A nanobody against Lachnospiraceae shikimate kinase

Our target is shikimate kinase from Lachnospiraceae: MNNIYLIGFMGCGKSTLAKNLAEALNMHCMDLDQLIEAKAGQSIRELFDEKGEEYFRDLETYYLKETSNLKNTIVSTGGGAVGREVNRQFLKAQMTFYLEWPFEVLYSRIAGDEKRPLSKSYEQLLELYQYRRALYEESAVYTIGCQDETPYLLVKKIIKLLQEK

Our starting binder is this nanobody: QVQLVESGGGLVQPGGSLRLSCAASGFTISDYFIGWYRQAPGKQRELVARFVRGRPLKYADSVKGRFTISGDNAKNTVYLQMNSLKPEDTAVYYCNAFSAYGNSPSLLKNYWGQGTQVTVSS

Modelled complex:
Amino acid sequence: MNNIYLIGFMGCGKSTLAKNLAEALNMHCMDLDQLIEAKAGQSIRELFDEKGEEYFRDLETYYLKETSNLKNTIVSTGGGAVGREVNRQFLKAQMTFYLEWPFEVLYSRIAGDEKRPLSKSYEQLLELYQYRRALYEESAVYTIGCQDETPYLLVKKIIKLLQEK
Amino acid sequence: QVQLVESGGGLVQPGGSLRLSCAASGFTISDYFIGWYRQAPGKQRELVARFVRGRPLKYADSVKGRFTISGDNAKNTVYLQMNSLKPEDTAVYYCNAFSAYGNSPSLLKNYWGQGTQVTVSS
């Protein structure tokens, strides 16, 4: 009984895919960011603002490792979880899928969800995307190349890969 | 409160040098992409240099080889060393910090300083 981990840049649909995959495989679903918020009694934004990013990252590392105690669970992580080497080493040892979307697709999803002007955020987000791409690739057993796929089609793609084991 | 404070601007002759500082408070610079931008009169703000985790990531073509971005984590400060200054470098220079580790769009932080004037003229 193995857990499955989904990683990827913001806007890649990790949480939605995790729910759909869990339903299709009759597994549990866990969003790591939501777990951290529940355990801390605060939103991640409040944790960043009041206690700093390093405090949040310590909680993230702790709870990521604690997911190894779960059974039959699809775990989706926050997009920044791959920032720490210890987290990458943990994920590399797990059945981890990287959801790789073209930046333009991710940007359009992010821009649709934000109130901030798009022009300044585009270049900064592109640089962040390029910076993180190698970290995701390093952390994953499989990289899932995505274009226009619906969550349903991505679930089928992952199930097919799991059956090939 | 989060704050970025630029300093080190001034008047300099062509060929001269200046060192700009961007002191950060309320956050740790190693967790952010730090950028220097500039805005000349009548022009749009443009990226000059970008820096993350002790490494320069990018320089504008117009400053490449003349400007150097660097950081001091102990002082929580990023610097822009500007050598061989030209009249075209005259602008207000702004420091920017953008999240390197945000998990989601709502966690991305984008902070700007107030700017420091650089004037290159004889």
């Amino acid at each position: 009984m193995n857990n499955i981990y989904l990683i990827g840049f913001m806007g890649c649909g990790k949480s939605t895919l995790a729910k759909n995959l869990a339903e299709a495989l009759n597994m549990h679903c866990m969003d790591l960011d939501q777990l951290i918020e529940a355990k801390a009694g605060q939103s991640i934004r409040e944790l960043f603002d009041e206690k700093g990013e390093e405090y949040f990252r310590d909680l993230e590392t702790y709870y990521l490792k604690e997911t190894s105690n779960l059974k039959n669970t699809i775990v989706s992580t926050g997009g920044g979880a791959v920032g720490r080497e210890v987290n990458r080493q943990f994920l590399k040892a797990q059945m981890t899928f990287y959801l790789e979307w073209p930046f333009e697709v991710l940007y359009s999803r992010i821009a649709g969800d934000e109130k901030r002007p798009l022009s300044k955020s585009y270049e900064q987000l592109l640089e962040l995307y390029q910076y993180r791409r190698a970290l995701y690739e390093e952390s994953a057993v499989y990289t899932i190349g995505c274009q226009d796929e619906t969550p349903y089609l991505l679930v089928k793609k992952i199930i097919k890969l799991l059956q090939e084991k | 409160q989060v704050q970025l404070v630029e300093s080190g601007g001034g008047l300099v002759q062509p060929g001269g040098s200046l060192r700009l500082s961007c002191a950060a408070s309320g956050f740790t610079i190693s967790d952010y992409f730090i950028g220097w931008y500039r805005q000349a009169p009548g022009k749009q703000r443009e990226l000059v240099a970008r820096f993350v985790r002790g490494r320069p990531l990018k320089y504008a073509d117009s400053v490449k080889g003349r400007f150097t971005i660097s950081g001091d984590n102990a002082k929580n400060t990023v610097y822009l060393q500007m050598n061989s200054l030209k009249p075209e470098d005259t602008a207000v220079y702004y420091c920017n910090a953008f999240s390197a580790y945000g998990n989601s769009p709502s966690l991305l932080k984008n902070y700007w300083g107030q700017g420091t004037q650089v004037t290159v003229s004889s």

The site has two neighboring parts. Target Q124, E127, L128 and Y131 form a helical face that meets all three binder CDRs. Beside it, CDR3 reaches toward the target's G78 to G80 loop, among charged D33, R57, E60 and R132, and extends to nonpolar M10 and I44. Numbering is sequential along each chain, with no antibody scheme applied.

Every structure here is modeled, and every binding outcome is predicted from those models rather than measured. Mutations are always in the binder, and each variant is compared with the current lead, the best design so far.

1. F98Q+S106W is predicted to bind far more weakly. In CDR3, F98 rests against target Q124 and L125, while S106 only grazes target R45. The variant cannot be placed reliably on the target. Either the lost ring or the added bulk could be responsible, and the starting design remains the current lead.

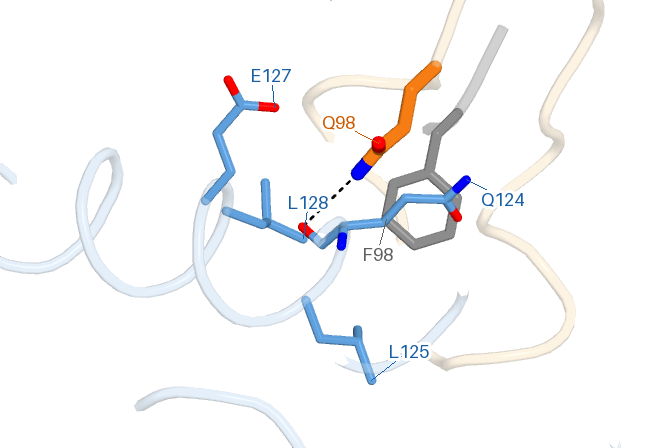
F98Q near target Q124, L125, E127 and L128, with the old side chain gray, the new one orange and target residues blue. Each close-up shows one of several predicted models, with close polar atoms joined by dashes; a bond that most other predictions lack is treated as absent in the text.

2. F98L alone is predicted to destabilize the complex greatly. Leucine keeps the position hydrophobic, yet again no dependable binding arrangement emerges. This suggests that packing against target Q124 and L125 needs the size or flat shape of phenylalanine, so F98 stays.

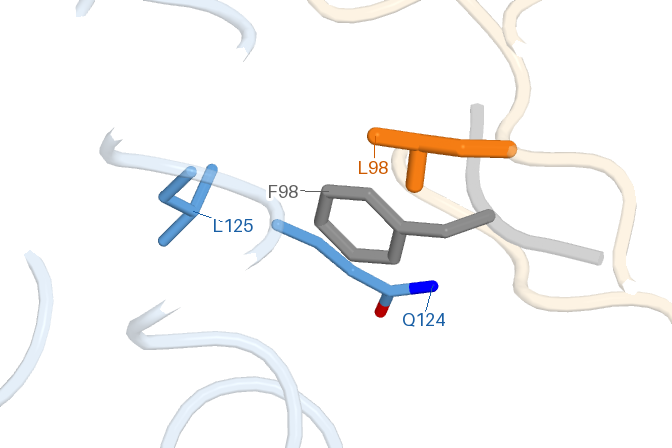
F98L beside target Q124 and L125.

3. V52I, in CDR2, is expected to leave affinity about the same. Both branched side chains lie against target Y131, so the extra carbon finds no new partner. Binder F33 loses its packing with target E127, and binder Y101 its backbone hydrogen bond to target R132. Valine is retained.

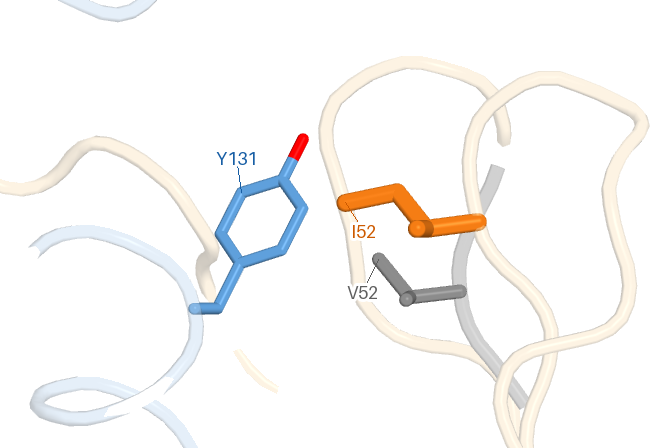
V52I beside target Y131.

4. With K58Q, the nanobody is predicted to bind worse, and the mutation is dropped. This CDR2 lysine sits at the fringe of target E123 and E127, whereas glutamine makes no lasting contact. Removing a positive charge near two carboxylates plausibly costs some attraction. Binder Y101 also loses its backbone bond to target R132.

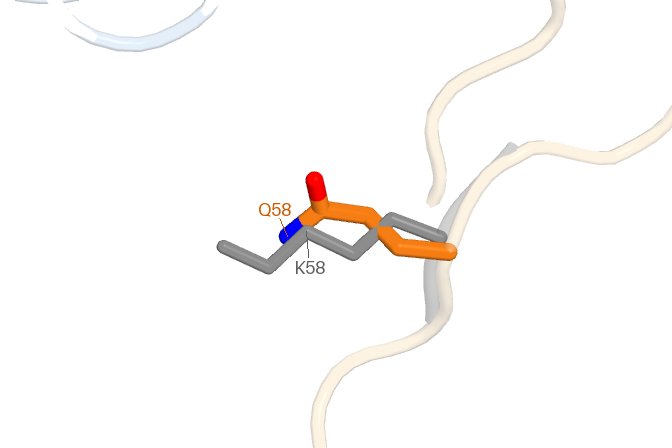
K58Q with the old binder overlaid on the new pose, and no target residue near enough to draw.

5. R53G+Y101F is predicted to bind more tightly. Binder position 53, in CDR2, only skims the target before and after. In CDR3, F101 keeps the backbone bond to target R57 and the contact with G83, loses the bond to R132, and adds packing against G80, Y131 and L135. Shedding the hydroxyl may suit this partly nonpolar patch, though neither mutation is tested alone. Binder S99 gains a hydrogen bond to target E53, while binder N96 and K109 lose their links to target Q124 and D49. Both mutations carry forward.

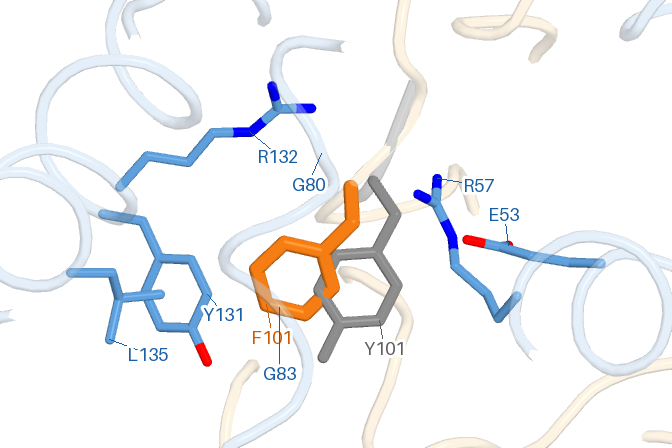
Y101F among target E53, R57, G80, G83, Y131, R132 and L135.

6. S99P+F101W is predicted to bind about as well as the current lead. Proline gives up the serine's hydrogen bond to target E53, and tryptophan trades packing with target G80 for R132 while keeping G83, Y131 and L135. A larger ring seems to fit, although opposing effects could be canceling. Neither mutation is kept.

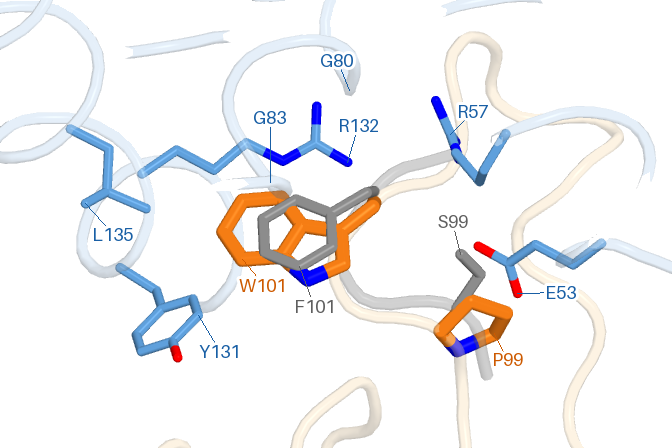
S99P and F101W near target E53, R57, G83, Y131 and R132.

7. F101L+L108G is expected to reduce affinity sharply, and is set aside. It removes both the aromatic ring at binder 101 and the CDR3 leucine that lies against target M10, L125 and L128. With no trustworthy model of the new complex, lost hydrophobic packing is a reasonable guess, but we cannot apportion it.

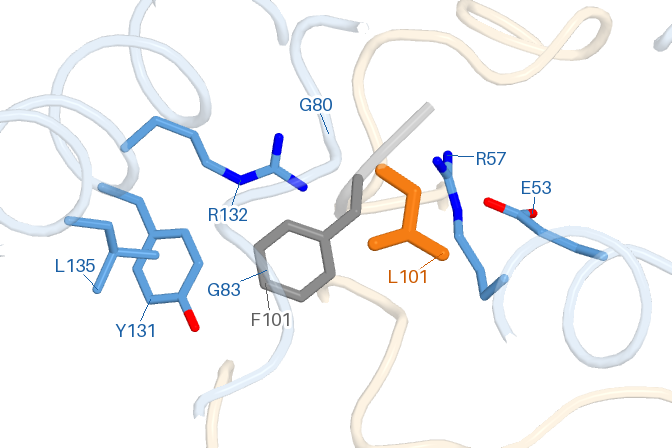
F101L with target R57, G80, G83, Y131 and L135.

8. L57F+A100I is predicted to stabilize the complex. In CDR2, F57 keeps the leucine's contact with target E127 and also reaches Y131. In CDR3, I100 packs against target Y131 and bonds through its backbone to R132, as alanine does. Binder F101 shifts from target G80 and Y131 to E53, R57 and R84, and binder K58 loses a salt bridge to target E127. The larger side chains may together cover the helix more fully, and both join the current lead.

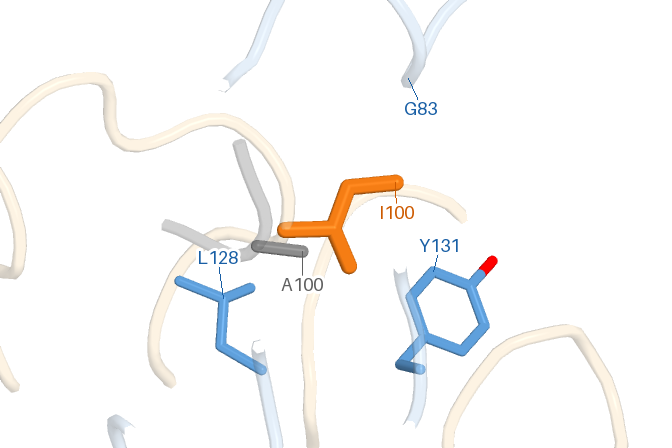
A100I near target G83, L128 and Y131.

9. I100G+N110Q is predicted to bind more weakly. Glycine keeps the backbone bond to target R132 but loses the packing with Y131, while Q110, in CDR3, preserves the hydrogen bond to target Q124 and adds packing there. Binder F101 leaves target E53 and R84. New contacts elsewhere, including binder Y37 with target Q124, apparently fail to compensate, and the current lead stands.

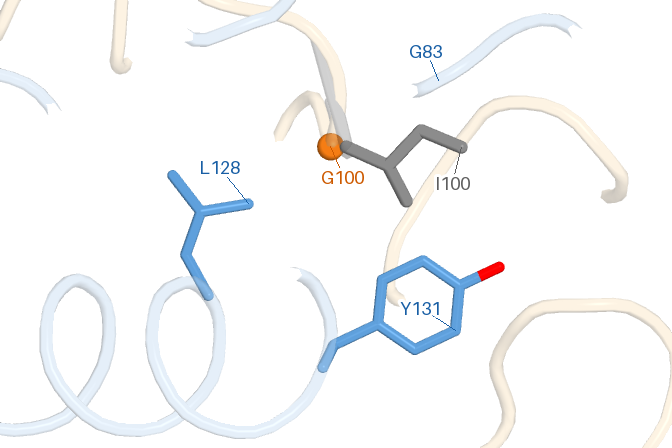
I100G near target G83, L128 and Y131.

10. For N110S, predicted binding is essentially unchanged. Serine hydrogen-bonds to target Q124 just as asparagine does, which suggests that a smaller polar group can do the same job. The current lead keeps N110.

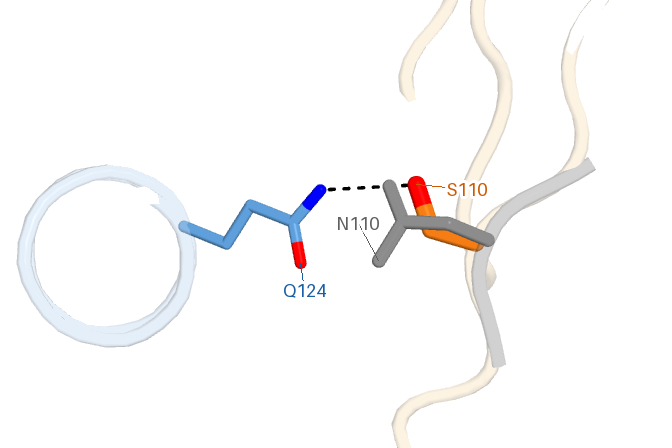
N110S beside target Q124.

11. F98H+G102D is predicted to bind far worse and is discarded. In the current lead, F98 leans on target Q124 and the G102 backbone bonds to target R132; the variant has no reliable placement. A more polar ring at 98 fits the sensitivity already seen there, but aspartate might also crowd the site or bury a charge.

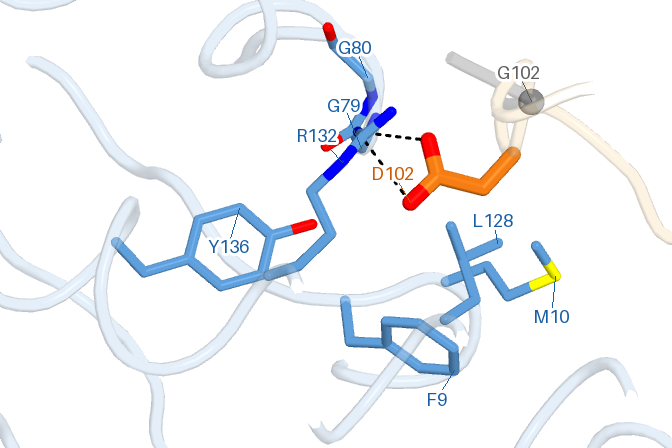
G102D among target F9, M10, G79, G80, L128, R132 and Y136.

12. F57P+I100A is predicted to destabilize the complex severely. Proline loses the ring's contacts with target E127 and Y131, and alanine keeps only the backbone bond to target R132. Binder K58 and F101 lose packing too. Binder R55 now meets target Y131, but that seems a poor substitute for two large hydrophobic groups. F57 and I100 stay.

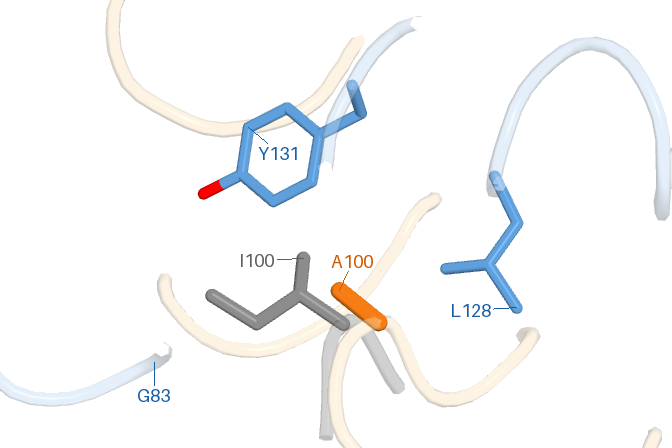
I100A near target G83, L128 and Y131.

13. G102P is expected to enhance affinity. This CDR3 position keeps its backbone hydrogen bond to target R132, and the gains appear around it: the binder's F101 backbone bonds to target R132, its N103 bonds to target E60, and its L108 packs against target Q124. Proline restricts backbone motion, so it may hold the loop in a shape that suits the site. P102 enters the current lead.

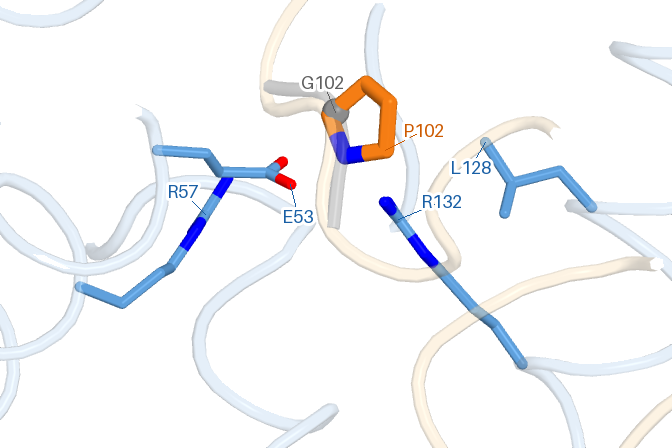
G102P with target E53, R57, L128 and R132.

14. With F33Y+R50K, the nanobody is predicted to bind much more weakly. In CDR1, Y33 gains a hydrogen bond to the backbone of target E127 but loses the phenylalanine's contact with target Y131. In CDR2, K50 keeps the salt bridge to target E127 without the arginine's packing. Binder F101 also slips off target E53 and R57. Close fit may matter more here than an added hydrogen bond, and neither mutation is retained.

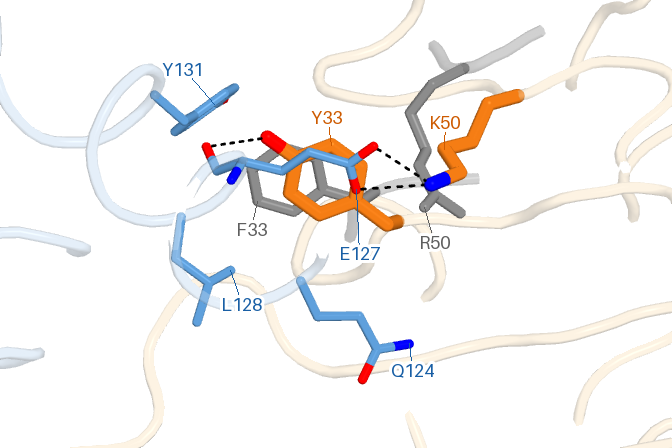
F33Y and R50K facing target Q124, E127, L128 and Y131.

15. F98D+P105S is expected to reduce affinity greatly, leaving the current lead in place. Binder F98 lies against target Q124, and P105, also in CDR3, against target M10 and I110. The polar replacements yield no credible bound arrangement. Losing F98 could be enough, so we learn little about position 105 itself.

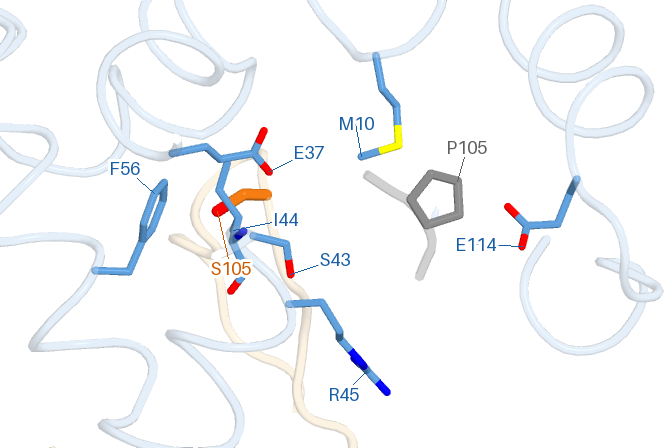
P105S overlaid on the earlier design's pose, near target M10, I44, R45, F56 and E114.

16. F57P on its own is predicted to bind worse. The ring's packing against target E127 disappears, as does that of neighboring binder K58, and proline finds no stable partner. Binder R55 gains packing and a hydrogen bond with target Y131, apparently too little to offset the loss. Proline may also distort CDR2, and F57 is kept.

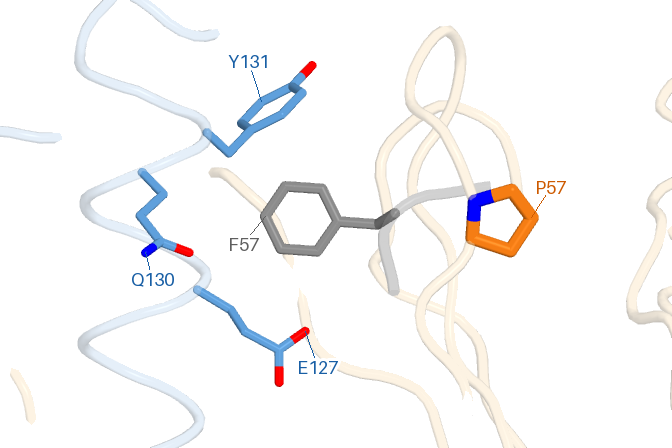
F57P beside target E127, Q130 and Y131.

17. F101S is predicted to destabilize the complex markedly and is not adopted. Phenylalanine packs against target E53, R57, G83 and R84, with backbone bonds to R57 and R132. Serine retains only the bond to target R57, and binder L108 loses contact with target Q124. This single mutation points to the large ring as an anchor.

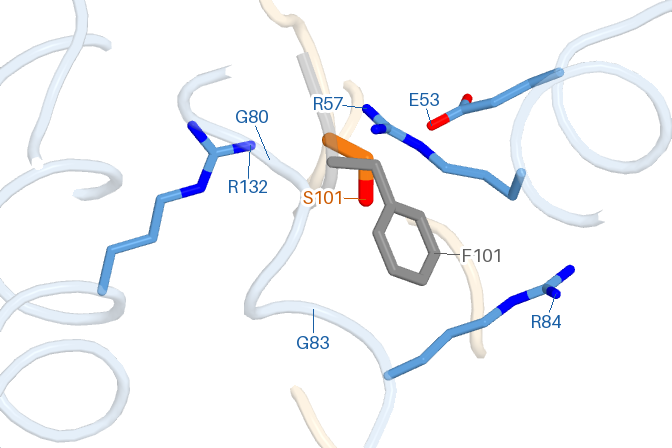
F101S among target E53, R57, G80, G83, R84 and R132.

18. F33M+L107G is predicted to bind much worse. Methionine keeps the ring's partners, target E127, L128 and Y131, but glycine in CDR3 gives up the leucine's hold on target I44 and R45. Binder F101 also loses its backbone bonds to target R57 and R132. That suggests a loosened CDR3, though methionine may contribute, and neither mutation carries forward.

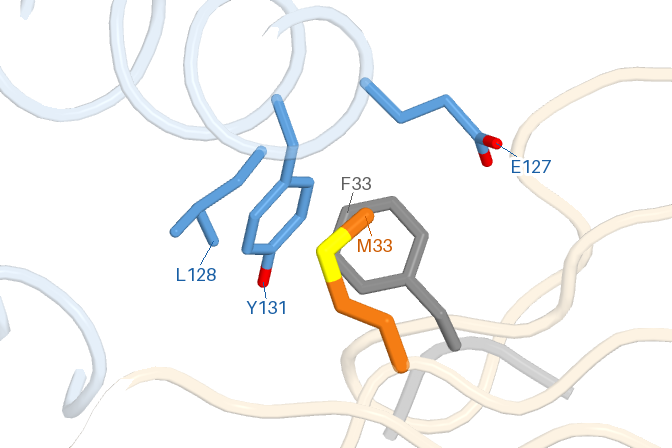
F33M facing target E127, L128 and Y131.

The best design overall is variant 13, which carries R53G+L57F+A100I+Y101F+G102P and is predicted to bind far more tightly than the starting nanobody.

Its sequence is: QVQLVESGGGLVQPGGSLRLSCAASGFTISDYFIGWYRQAPGKQRELVARFVGGRPFKYADSVKGRFTISGDNAKNTVYLQMNSLKPEDTAVYYCNAFSIFPNSPSLLKNYWGQGTQVTVSS

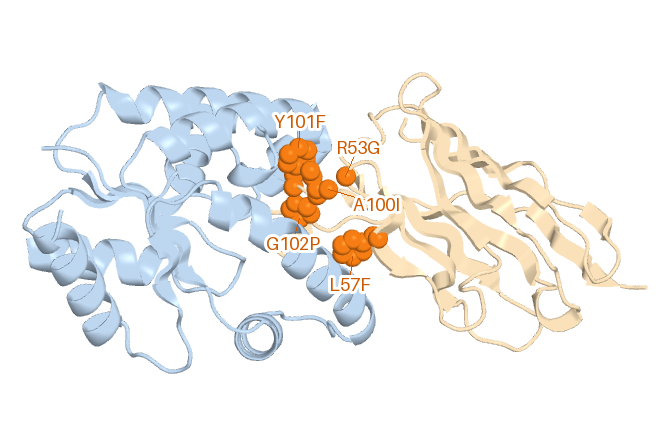
The whole final complex, with the target pale blue, the binder pale orange and side chains that differ from the start as orange spheres.

So what does this target want? Along its Q124 to Y131 helical face, the predictions favor broad packing from binder F33, F57, F98 and I100, with valine or isoleucine at 52. F98 appears especially demanding, since even leucine is a poor replacement. They also favor positive binder residues, R50 and K58, opposite target E127 and E123, and a hydrogen-bonding side chain at binder 110 for target Q124.

In the middle of CDR3, the predictions favor a large, mostly nonpolar aromatic residue at 101 followed by proline at 102. Binder N103 supplies hydrogen bonds to target D33, R57 and E60, although no variant tests it. Binder P105, L107 and L108 add nonpolar contacts, with support only from paired mutations.

The predictions argue against replacing these packing residues with small or polar ones, putting proline at binder 57, or neutralizing binder K58. Even the conservative pair F33Y+R50K is disfavored, which suggests that this surface asks for the shape of a side chain as well as its chemistry.